Researcher: Trp49 catches the eye first. It stands in a loop of the target beside Cys50, at the start of a Trp-Cys-Pro-Ala-Cys motif. What is this protein, and what lies around that residue?

Modeller: It is thioredoxin-related transmembrane protein 1, and the motif is its redox active site. Around Trp49 the target offers mostly greasy and aromatic surface: Trp33 and Leu37 on one helix, Pro83 to Phe89 on another, the loop Ile90 to Leu94, and Tyr98 and Phe105 on strands. Structures and outcomes alike are computed here; nothing is measured in a lab.

Researcher: These are the two chains, each numbered from its first residue.
Target: MAPSRSLAVPLAVLVLTLWGQQSNVHMITDKNWRELLEGDWMIGFYAQWCPACQKLQPKWESFAEWGEDLEVNFAKVDVTEQPGLSGHFIITALPTIYHCKDGNFRHYQGPSTKKDFINFVSDRVEEY
Starting binder, a 90-residue minibinder and the first parent sequence: PSSPNYFVDYDKLTPEQQQAYIKLLREPLQQHNDLSQQLYENEDDDDDDDDLEEIRKKMRKWEKDSEEKLEKFFKENGIKVFPFRDFFQQ

The predicted pose of the binder on its target:
Amino acid sequence: MAPSRSLAVPLAVLVLTLWGQQSNVHMITDKNWRELLEGDWMIGFYAQWCPACQKLQPKWESFAEWGEDLEVNFAKVDVTEQPGLSGHFIITALPTIYHCKDGNFRHYQGPSTKKDFINFVSDRVEEY
Amino acid sequence: PSSPNYFVDYDKLTPEQQQAYIKLLREPLQQHNDLSQQLYENEDDDDDDDDLEEIRKKMRKWEKDSEEKLEKFFKENGIKVFPFRDFFQQ
Repeated sequence: MAPSRSLAVPLAVLVLTLWGQQSNVHMITDKNWRELLEGDWMIGFYAQWCPACQKLQPKWESFAEWGEDLEVNFAKVDVTEQPGLSGHFIITALPTIYHCKDGNFRHYQGPSTKKDFINFVSDRVEEY
Repeated sequence: PSSPNYFVDYDKLTPEQQQAYIKLLREPLQQHNDLSQQLYENEDDDDDDDDLEEIRKKMRKWEKDSEEKLEKFFKENGIKVFPFRDFFQQ
């Protein structure tokens, strides 16, 4: 009884997990967040109960699909599940968006549009 | 002005400090979210909407109060706060 239930359940969970991981948004957690220290990242801190975050989420997924051409990784952090990251980055408001390039974190305070995110991570950020 | 890019080494806090710190972070998150909801619910583009500006004043006050509570907490517990560059350039 247990082996067949175990095989069926893990297989179904594995398939759903692999399908869900085809999203281009990286799940960043207290265990893997140091991956942000290399490369170019847009990082969205959110919570499930946050209405503004809920409006941002589909935009974030869409932006991440285009991020491959920009060589920018898109990440999200669930602050309710990641107290370490909430503490590390002193998260007191949601959504909070950071850009990180080679370990240099900057708070993003612009509009939540594709054009403005692209401009921010492109050459215009360096002009500030 | 943009906020300073500061970092806290959360993993070096004691479990008691971690619990207190997270409570301090989550309280303003809840209140900030409630005030943000009020702004969306009163999204009229009236020229003289003093109610919306009052809500924005409350948000700014809560943000400042939260910063003051956090600065006090860091000082009382001896918690170091690093600019990102100083922390990650080690």

Researcher: Label the L25V + F87L variant as gain, loss or neutral with respect to binding. Residue 25 is in the binder's helix 1 and residue 87 in its helix 3.

Modeller: Loss, by prediction, and a large one. In the parent sequence, the binder's Leu25 packs on the target's Ser86 and Ile90, while Phe87 has no steady contact. The model finds no reliable placement for either new residue. Val is smaller than Leu and may fill the spot by Ile90 less well, but the two changes come together, so neither can be blamed alone. The parent sequence stays.

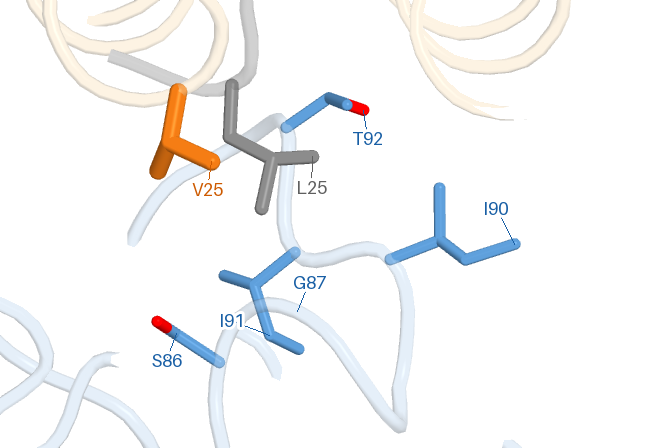
The L25V change, with the old side chain gray, the new one orange and the target's residues, including Ser86 and Ile90, blue. Each close-up shows one of several predicted models, with close polar atoms joined by dashes; the text goes by what most predictions agree on, which may be fewer bonds.

Researcher: Does I22W + F87Q render the binder less effective at binding the target? Residue 22 is also in helix 1.

Modeller: Yes, less effective, the model predicts. Ile22 of the binder packs on the target's Pro83, and Trp22 spreads over Thr80, Pro83 and Ser86. Elsewhere, the binder's Phe7 trades Trp33 and His88 for Tyr98, and Phe88 leaves Phe105. The bulk of Trp may cost more in these aromatic contacts than it adds locally. Residue 87 touches nothing steadily before or after. The parent sequence is unchanged.

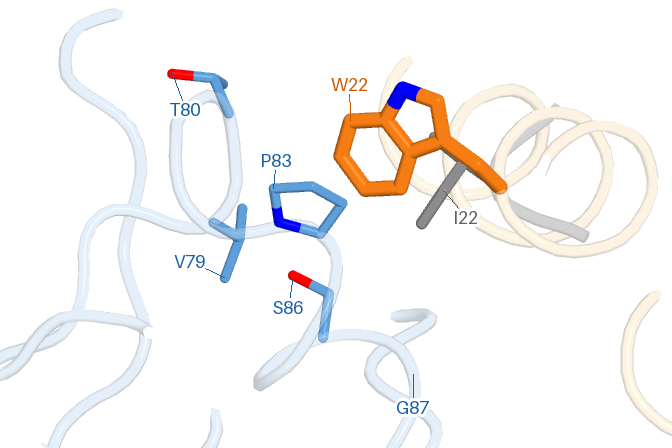
The I22W change beside the target's Thr80, Pro83 and Ser86.

Researcher: State whether S3Y + Q30R is favourable or unfavourable for binding. Residue 3 is in the N-terminal loop, residue 30 in helix 1.

Modeller: Favourable, as predicted. Neither Ser3 nor Gln30 holds a steady contact in the parent sequence. Tyr3 now packs on the target's Ile90 and Arg30 on its Trp49, and the backbone of the binder's Pro4 hydrogen-bonds to Tyr98. Two larger side chains reaching greasy surface probably help, though their shares can't be separated. This variant becomes the parent sequence.

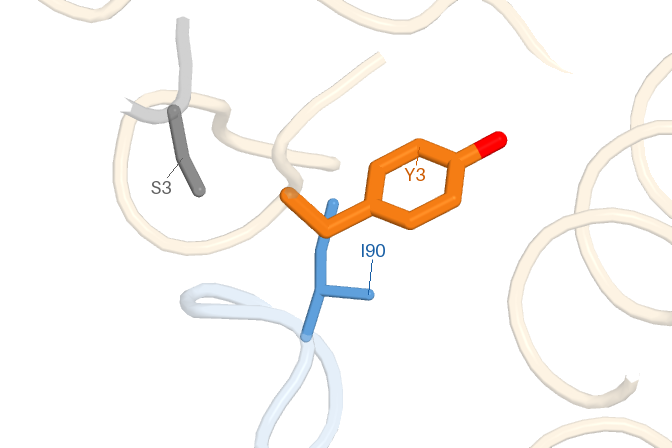
The S3Y change at the target's Ile90, with the old binder laid onto the new pose.

Researcher: Is N5H + V81P expected to increase the affinity of the binder for the target? Both positions are in loops.

Modeller: No; a decrease is expected. Asn5 of the binder only grazes the target's Tyr98 and His107, and Val81 grazes Ile90. His5 packs on Arg106, and Pro81 touches nothing steadily. The binder's Phe84 moves from Phe89 and Tyr98 to Trp33 and Leu37, and Phe7 loses Trp33. That aromatic rearrangement may explain the drop, but not which change causes it. The parent sequence stands.

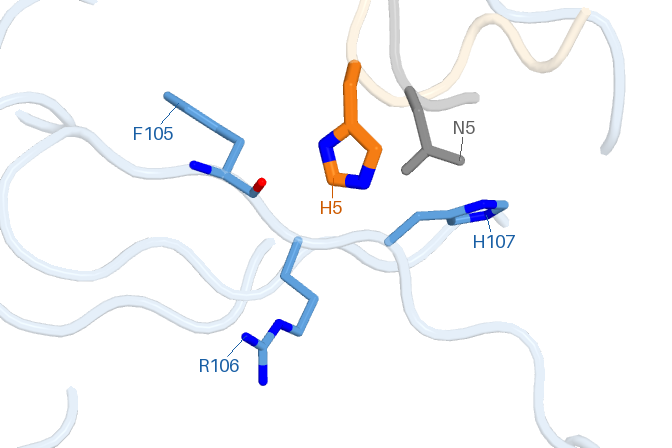
The N5H change near the target's Phe105, Arg106 and His107.

Researcher: Following Y6K + L25S, how does the binder compare with the parent sequence in its binding to the target?

Modeller: It binds far worse in the prediction. Lys6, like Tyr6, only brushes the target's His88, Phe89 and Ile90. Leu25 packs on Ile90, whereas Ser25 merely grazes Ile91. The binder also loses Pro4's backbone bond to Tyr98 and Arg26's bond to the backbone of Val79. A small polar Ser is a poor stand-in for Leu beside Ile90, which is a likely part of the loss, with Y6K's share unknown. The parent sequence is kept.

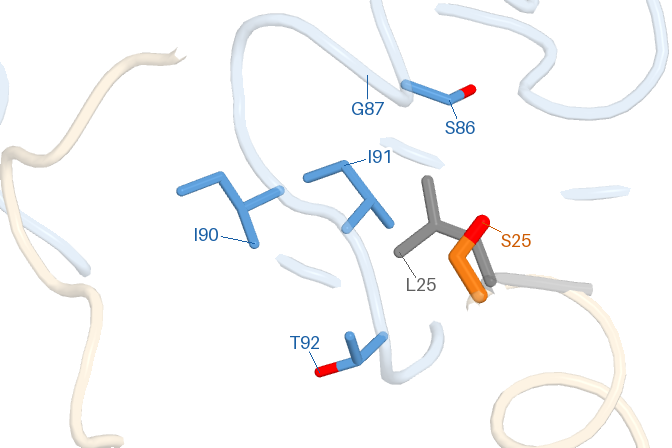
The L25S change, facing the target's Ile90 and Ile91.

Researcher: Label the V8G + L29I variant as gain, loss or neutral. Residue 8 is in the N-terminal loop, residue 29 in helix 1.

Modeller: Loss, a large one by prediction. In the parent sequence, the binder's Val8 pairs backbone to backbone with the target's His88 and packs on Ile90; Leu29 packs on Ile91 through Leu94. Neither replacement settles into a trustworthy position. Gly8 has no side chain to offer Ile90, which may contribute, but L29I comes with it and the blame can't be divided. No new parent sequence here.

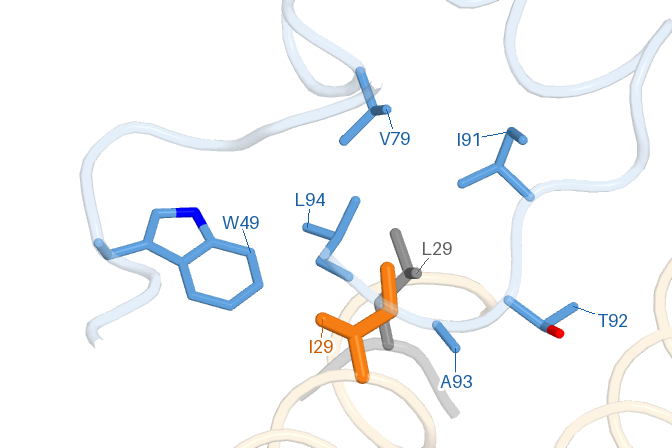
The L29I change among the target's Trp49, Ile91, Thr92, Ala93 and Leu94.

Researcher: Does V8T + Y21M + H32L render the binder less effective? Residues 21 and 32 are both in helix 1.

Modeller: Yes, much less effective, the model predicts. Besides Val8's contacts with His88 and Ile90, the parent sequence has Tyr21 packing on the target's Gly87 and hydrogen-bonding to its backbone, and His32 packing on Ala93. None of the three new residues is placed with confidence. Met21 can't replace the Tyr hydroxyl's hydrogen bond, a possible factor among three. The parent sequence remains.

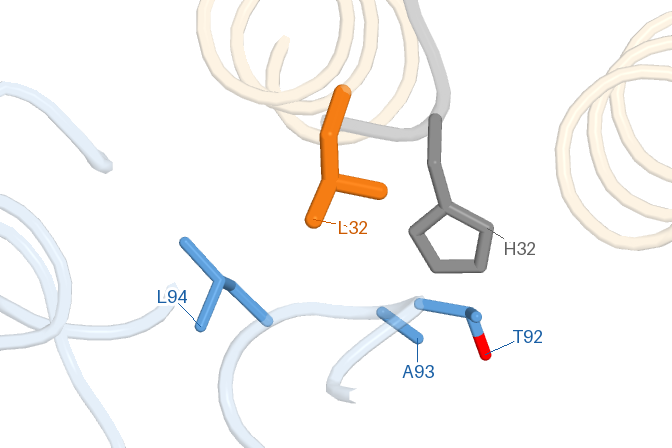
The H32L change by the target's Thr92, Ala93 and Leu94.

Researcher: State whether D9G + L29K + H32I is favourable or unfavourable. Residue 9 is in the loop.

Modeller: Unfavourable, strongly so in the prediction. The binder's Asp9 only skims the target's His88, while Leu29 packs along Ile91 to Leu94 and His32 on Ala93. Again the model gives no dependable pose for the new residues. Lys29 puts a charge where Leu meets a largely greasy stretch, a plausible cost, though unproven in this company. The parent sequence holds.

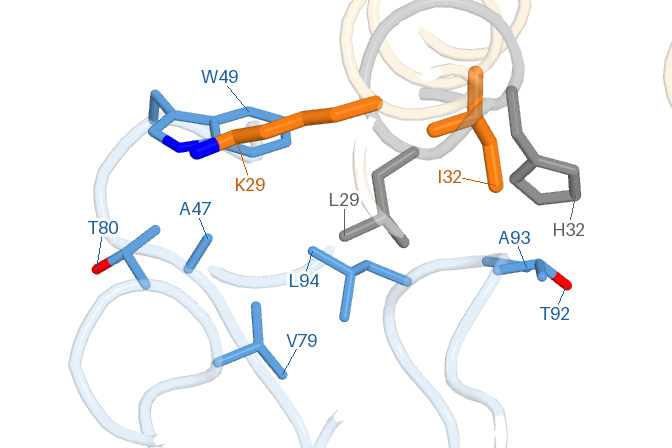
The L29K and H32I changes near the target's Trp49, Thr92, Ala93 and Leu94, with the variant laid onto the earlier design's pose.

Researcher: Is V8D + L25I + R26M expected to increase affinity?

Modeller: No; a large decrease is expected. Asp8 has no steady contact, so Val8's pairing with the target's His88 and its packing on Ile90 both go. Ile25 packs on Ser86 instead of Ile90. Arg26 gives up its hydrogen bonds to the backbone of Val79 and Thr80, and Met26 only packs there. The whole pose shifts, and Tyr3 leaves Ile90. A charged Asp suits Ile90 badly, which may be one cause of several. The parent sequence is retained.

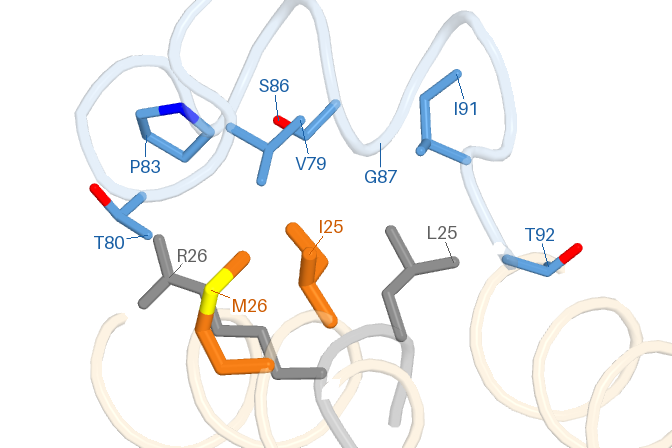
The L25I and R26M changes around the target's Val79, Thr80, Ser86 and Ile91.

Researcher: Following Y21F + L29Q, how does the binder compare with the parent sequence?

Modeller: It binds better, by prediction. Phe21 loses Tyr21's hydrogen bond to the backbone of the target's Gly87, but packs on both Gly87 and Ile90. Gln29 swaps Leu's packing on Ile91, Ala93 and Leu94 for packing on Thr92 alone, plus a side-chain bond to Ile91's backbone and a backbone pairing with Thr92. Elsewhere the binder's Tyr40 bonds to Lys55, Trp62 reaches Thr92 and Leu70 reaches Ile90. Gln's ability to hydrogen-bond probably helps, but the pair is untested apart. This is the new parent sequence.

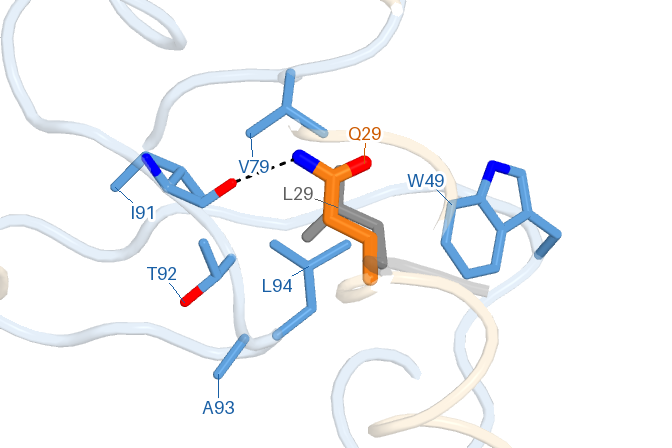
The L29Q change at the target's Ile91, Thr92, Ala93 and Leu94.

Researcher: Label the P4Q + Y6H variant as gain, loss or neutral. Both residues are in the N-terminal loop.

Modeller: Neutral, as predicted. Pro4 packs on the target's His107, with a backbone bond to Tyr98. Gln4 keeps the packing and bonds to Gln109 instead, while Asn5 gains a bond to His107's backbone. His6 grazes the same three residues as Tyr6. Bonds lost and gained seem to balance. The parent sequence doesn't change.

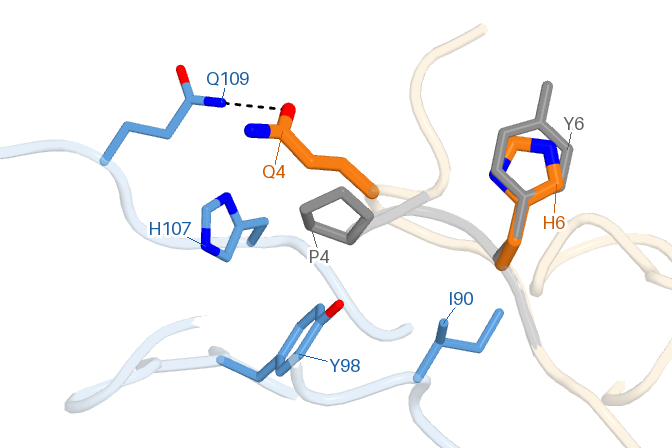
The P4Q and Y6H changes near the target's Ile90, Tyr98, His107 and Gln109.

Researcher: Does Y10H + D11N + I22F render the binder less effective? Residues 10 and 11 are in the loop that leads to helix 1.

Modeller: Yes, far less effective in the prediction. Tyr10 packs on the target's Pro83, Gly84, Gly87 and His88. His10 bonds to Gly84 and His88 but packs only on those two. Asn11 still skims His88, and Phe22 adds Gly84 to Pro83. Phe21 loses Ile90, and Tyr40 its bond to Lys55. The smaller, more polar His may cover this patch less well, though three changes share the result. The parent sequence stays put.

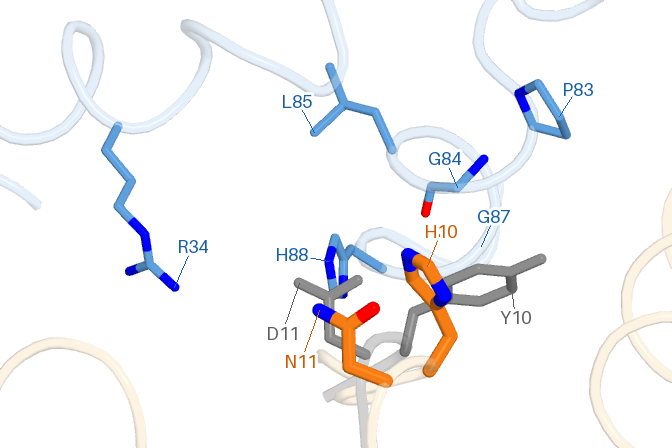
The Y10H and D11N changes beside the target's Arg34, Pro83, Gly84, Gly87 and His88.

Researcher: State whether V8L + Q29N is favourable or unfavourable.

Modeller: Unfavourable, the model predicts. Yet Leu8 keeps Val8's pairing with the target's His88 and its packing on Ile90, and Asn29 keeps Gln29's bonds and packing at Ile91 and Thr92. The contacts don't explain this loss. The parent sequence carries on.

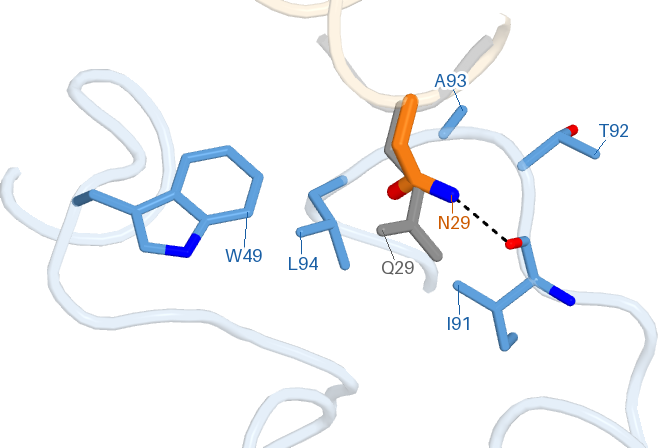
The Q29N change at the target's Ile91 and Thr92.

Researcher: Is Y40R + L70I + F88Q expected to increase affinity? These lie in helices 1, 2 and 3 in turn.

Modeller: No; a decrease is expected. Tyr40 packs on the target's Lys55 and hydrogen-bonds to it, whereas Arg40 sets a like charge nearby. Ile70 packs on Ile90 just as Leu70 does. Phe88 packs on Trp33, Leu37 and Phe105, but Gln88 turns to Gly103 and Asn104. Lost aromatic packing and charge repulsion are both plausible reasons, not separable here. The parent sequence is not replaced.

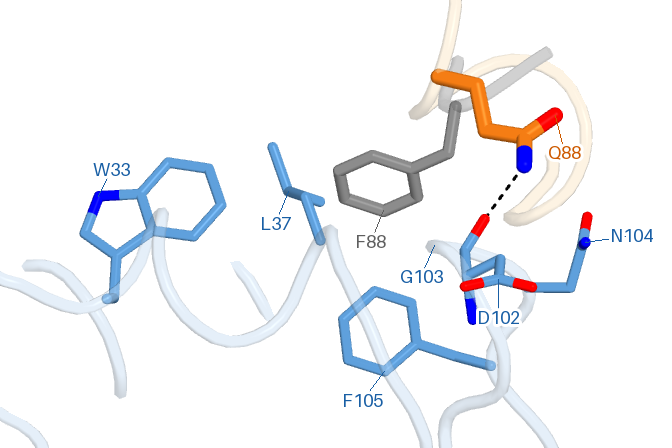
The F88Q change between the target's Trp33, Leu37, Gly103, Asn104 and Phe105.

Researcher: Following Y6H + P28I + F84M, how does the binder compare? Residue 28 is in helix 1, residue 84 in helix 3.

Modeller: It binds better in the prediction. Met84 packs on the target's Phe89, Tyr98 and Phe105, as Phe84 does. Ile28 stays on Thr92 like Pro28, and His6 still only grazes its neighbours. Asn5 now bonds to Tyr98 and to His107's backbone, while Pro4 loses Tyr98 and Leu70 loses Ile90. Those new Asn5 bonds may help, but the direct contacts barely change and no single change earns the credit. This variant is now the parent sequence.

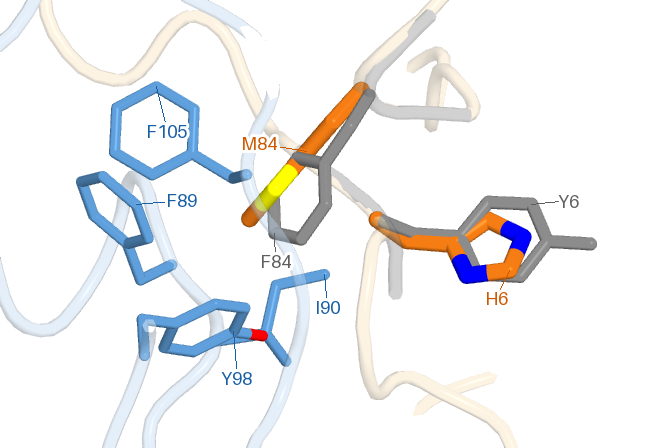
The F84M and Y6H changes by the target's Phe89, Ile90, Tyr98 and Phe105.

Researcher: Label the I28L + N33Q variant as gain, loss or neutral. Both are in helix 1.

Modeller: Neutral, by prediction. Leu28 packs on the target's Thr92 as Ile28 does. Gln33 keeps Asn33's packing on Trp49 and adds Pro51, just as the binder's Gln37 lets go of Pro51. Similar side chains making similar contacts would fit an even result. The parent sequence is unaltered.

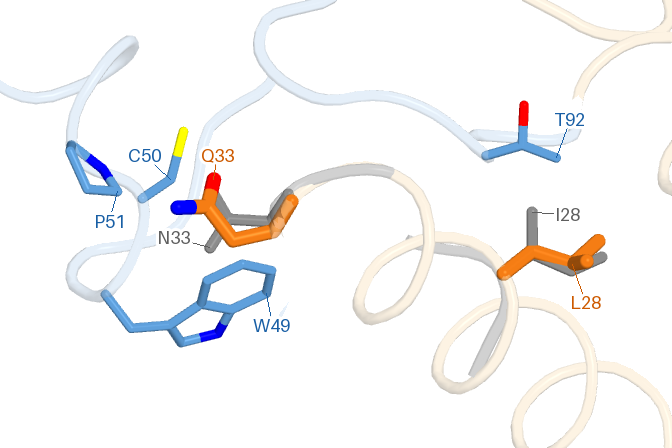
The N33Q and I28L changes near the target's Trp49, Cys50, Pro51 and Thr92.

Researcher: Does P1M + Y40S render the binder less effective?

Modeller: No; equally effective, the model predicts. Pro1 has no steady contact, and Met1 packs on the target's Thr92. Ser40 merely grazes Lys55, giving up Tyr40's packing and hydrogen bond. Met1's new contact may offset that loss, or Tyr40 may matter little. The parent sequence remains in place.

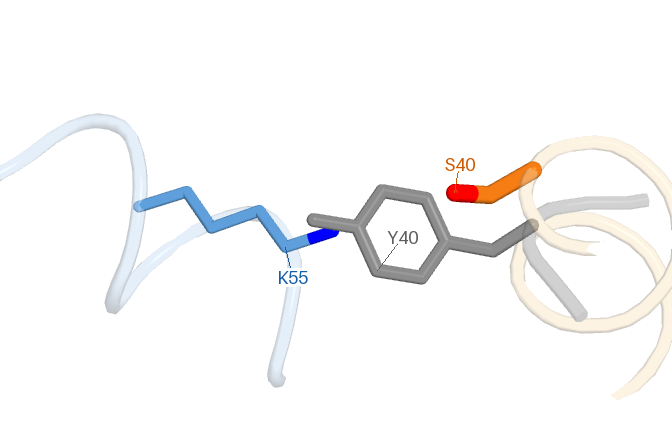
The Y40S change at the target's Lys55.

Researcher: State whether P4S + D11N is favourable or unfavourable.

Modeller: Neither; it looks neutral in the prediction. Ser4 still packs on the target's His107 and adds a hydrogen bond to it, and Asn11 skims His88 as Asp11 does. A bond at the edge of the site seems to add little. The parent sequence stays.

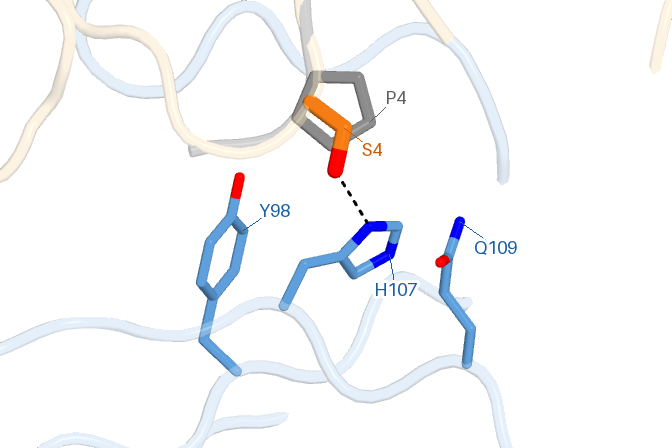
The P4S change near the target's Tyr98, His107 and Gln109.

Researcher: Which sequence is the overall best, then?

Modeller: The one set by Y6H + P28I + F84M, which also carries S3Y, Q30R, Y21F and L29Q. It is predicted to bind far better than the starting binder.
Final binder: PSYPNHFVDYDKLTPEQQQAFIKLLREIQRQHNDLSQQLYENEDDDDDDDDLEEIRKKMRKWEKDSEEKLEKFFKENGIKVFPMRDFFQQ

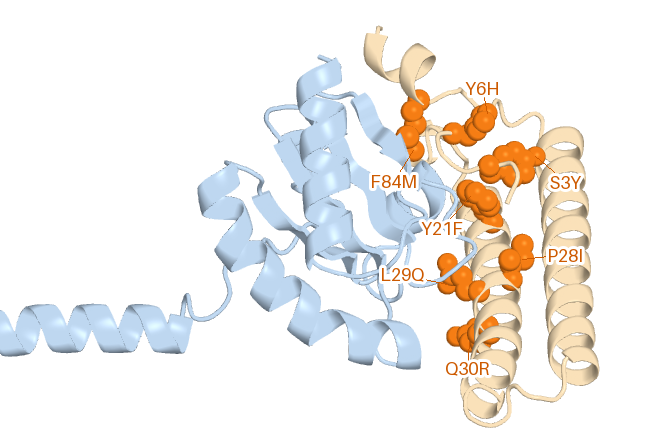
The whole final complex, with the target pale blue, the binder pale orange and the side chains that differ from the start as orange spheres.

Researcher: What does this target want from a binder?

Modeller: The predictions favor a greasy, well-fitted core with hydrogen bonds to exposed backbone around it. In the binder's loop, position 8 pairs with His88 and sits on Ile90. Val is the best residue seen there: Gly, Thr and Asp all appear in large predicted losses and Leu in a smaller one, always with other changes. Position 10 favors a broad aromatic, Tyr, over Pro83 to His88, though its one replacement also comes in company.

In helix 1, position 25 favors Leu against Ile90; Val, Ser and Ile all coincide with large losses. Position 21 does well as Phe, and position 22 seems better as Ile than as Trp or Phe. Position 29 is subtler. Gln, bonding to the backbone of Ile91, belongs to a gain, while Ile and Lys belong to large losses and Asn to a smaller one, so a polar residue alone is no guarantee. Arg26 bonds to the backbone near Thr80, and His32 meets Ala93; both are best left alone on this evidence.

In helix 3, positions 84 and 88 serve the Trp33, Phe89, Tyr98 and Phe105 surface. Phe or Met works at 84, and Phe looks preferable to Gln at 88. Tyr3 and Arg30 add useful reach to Ile90 and Trp49.

The edges are forgiving: positions 4, 28 and 33 accept similar or modest swaps, and 40 accepts Ser, though Arg beside Lys55 is a risk. Above all, the predictions advise against a charge or a missing side chain facing Ile90, and against changing several core positions at once.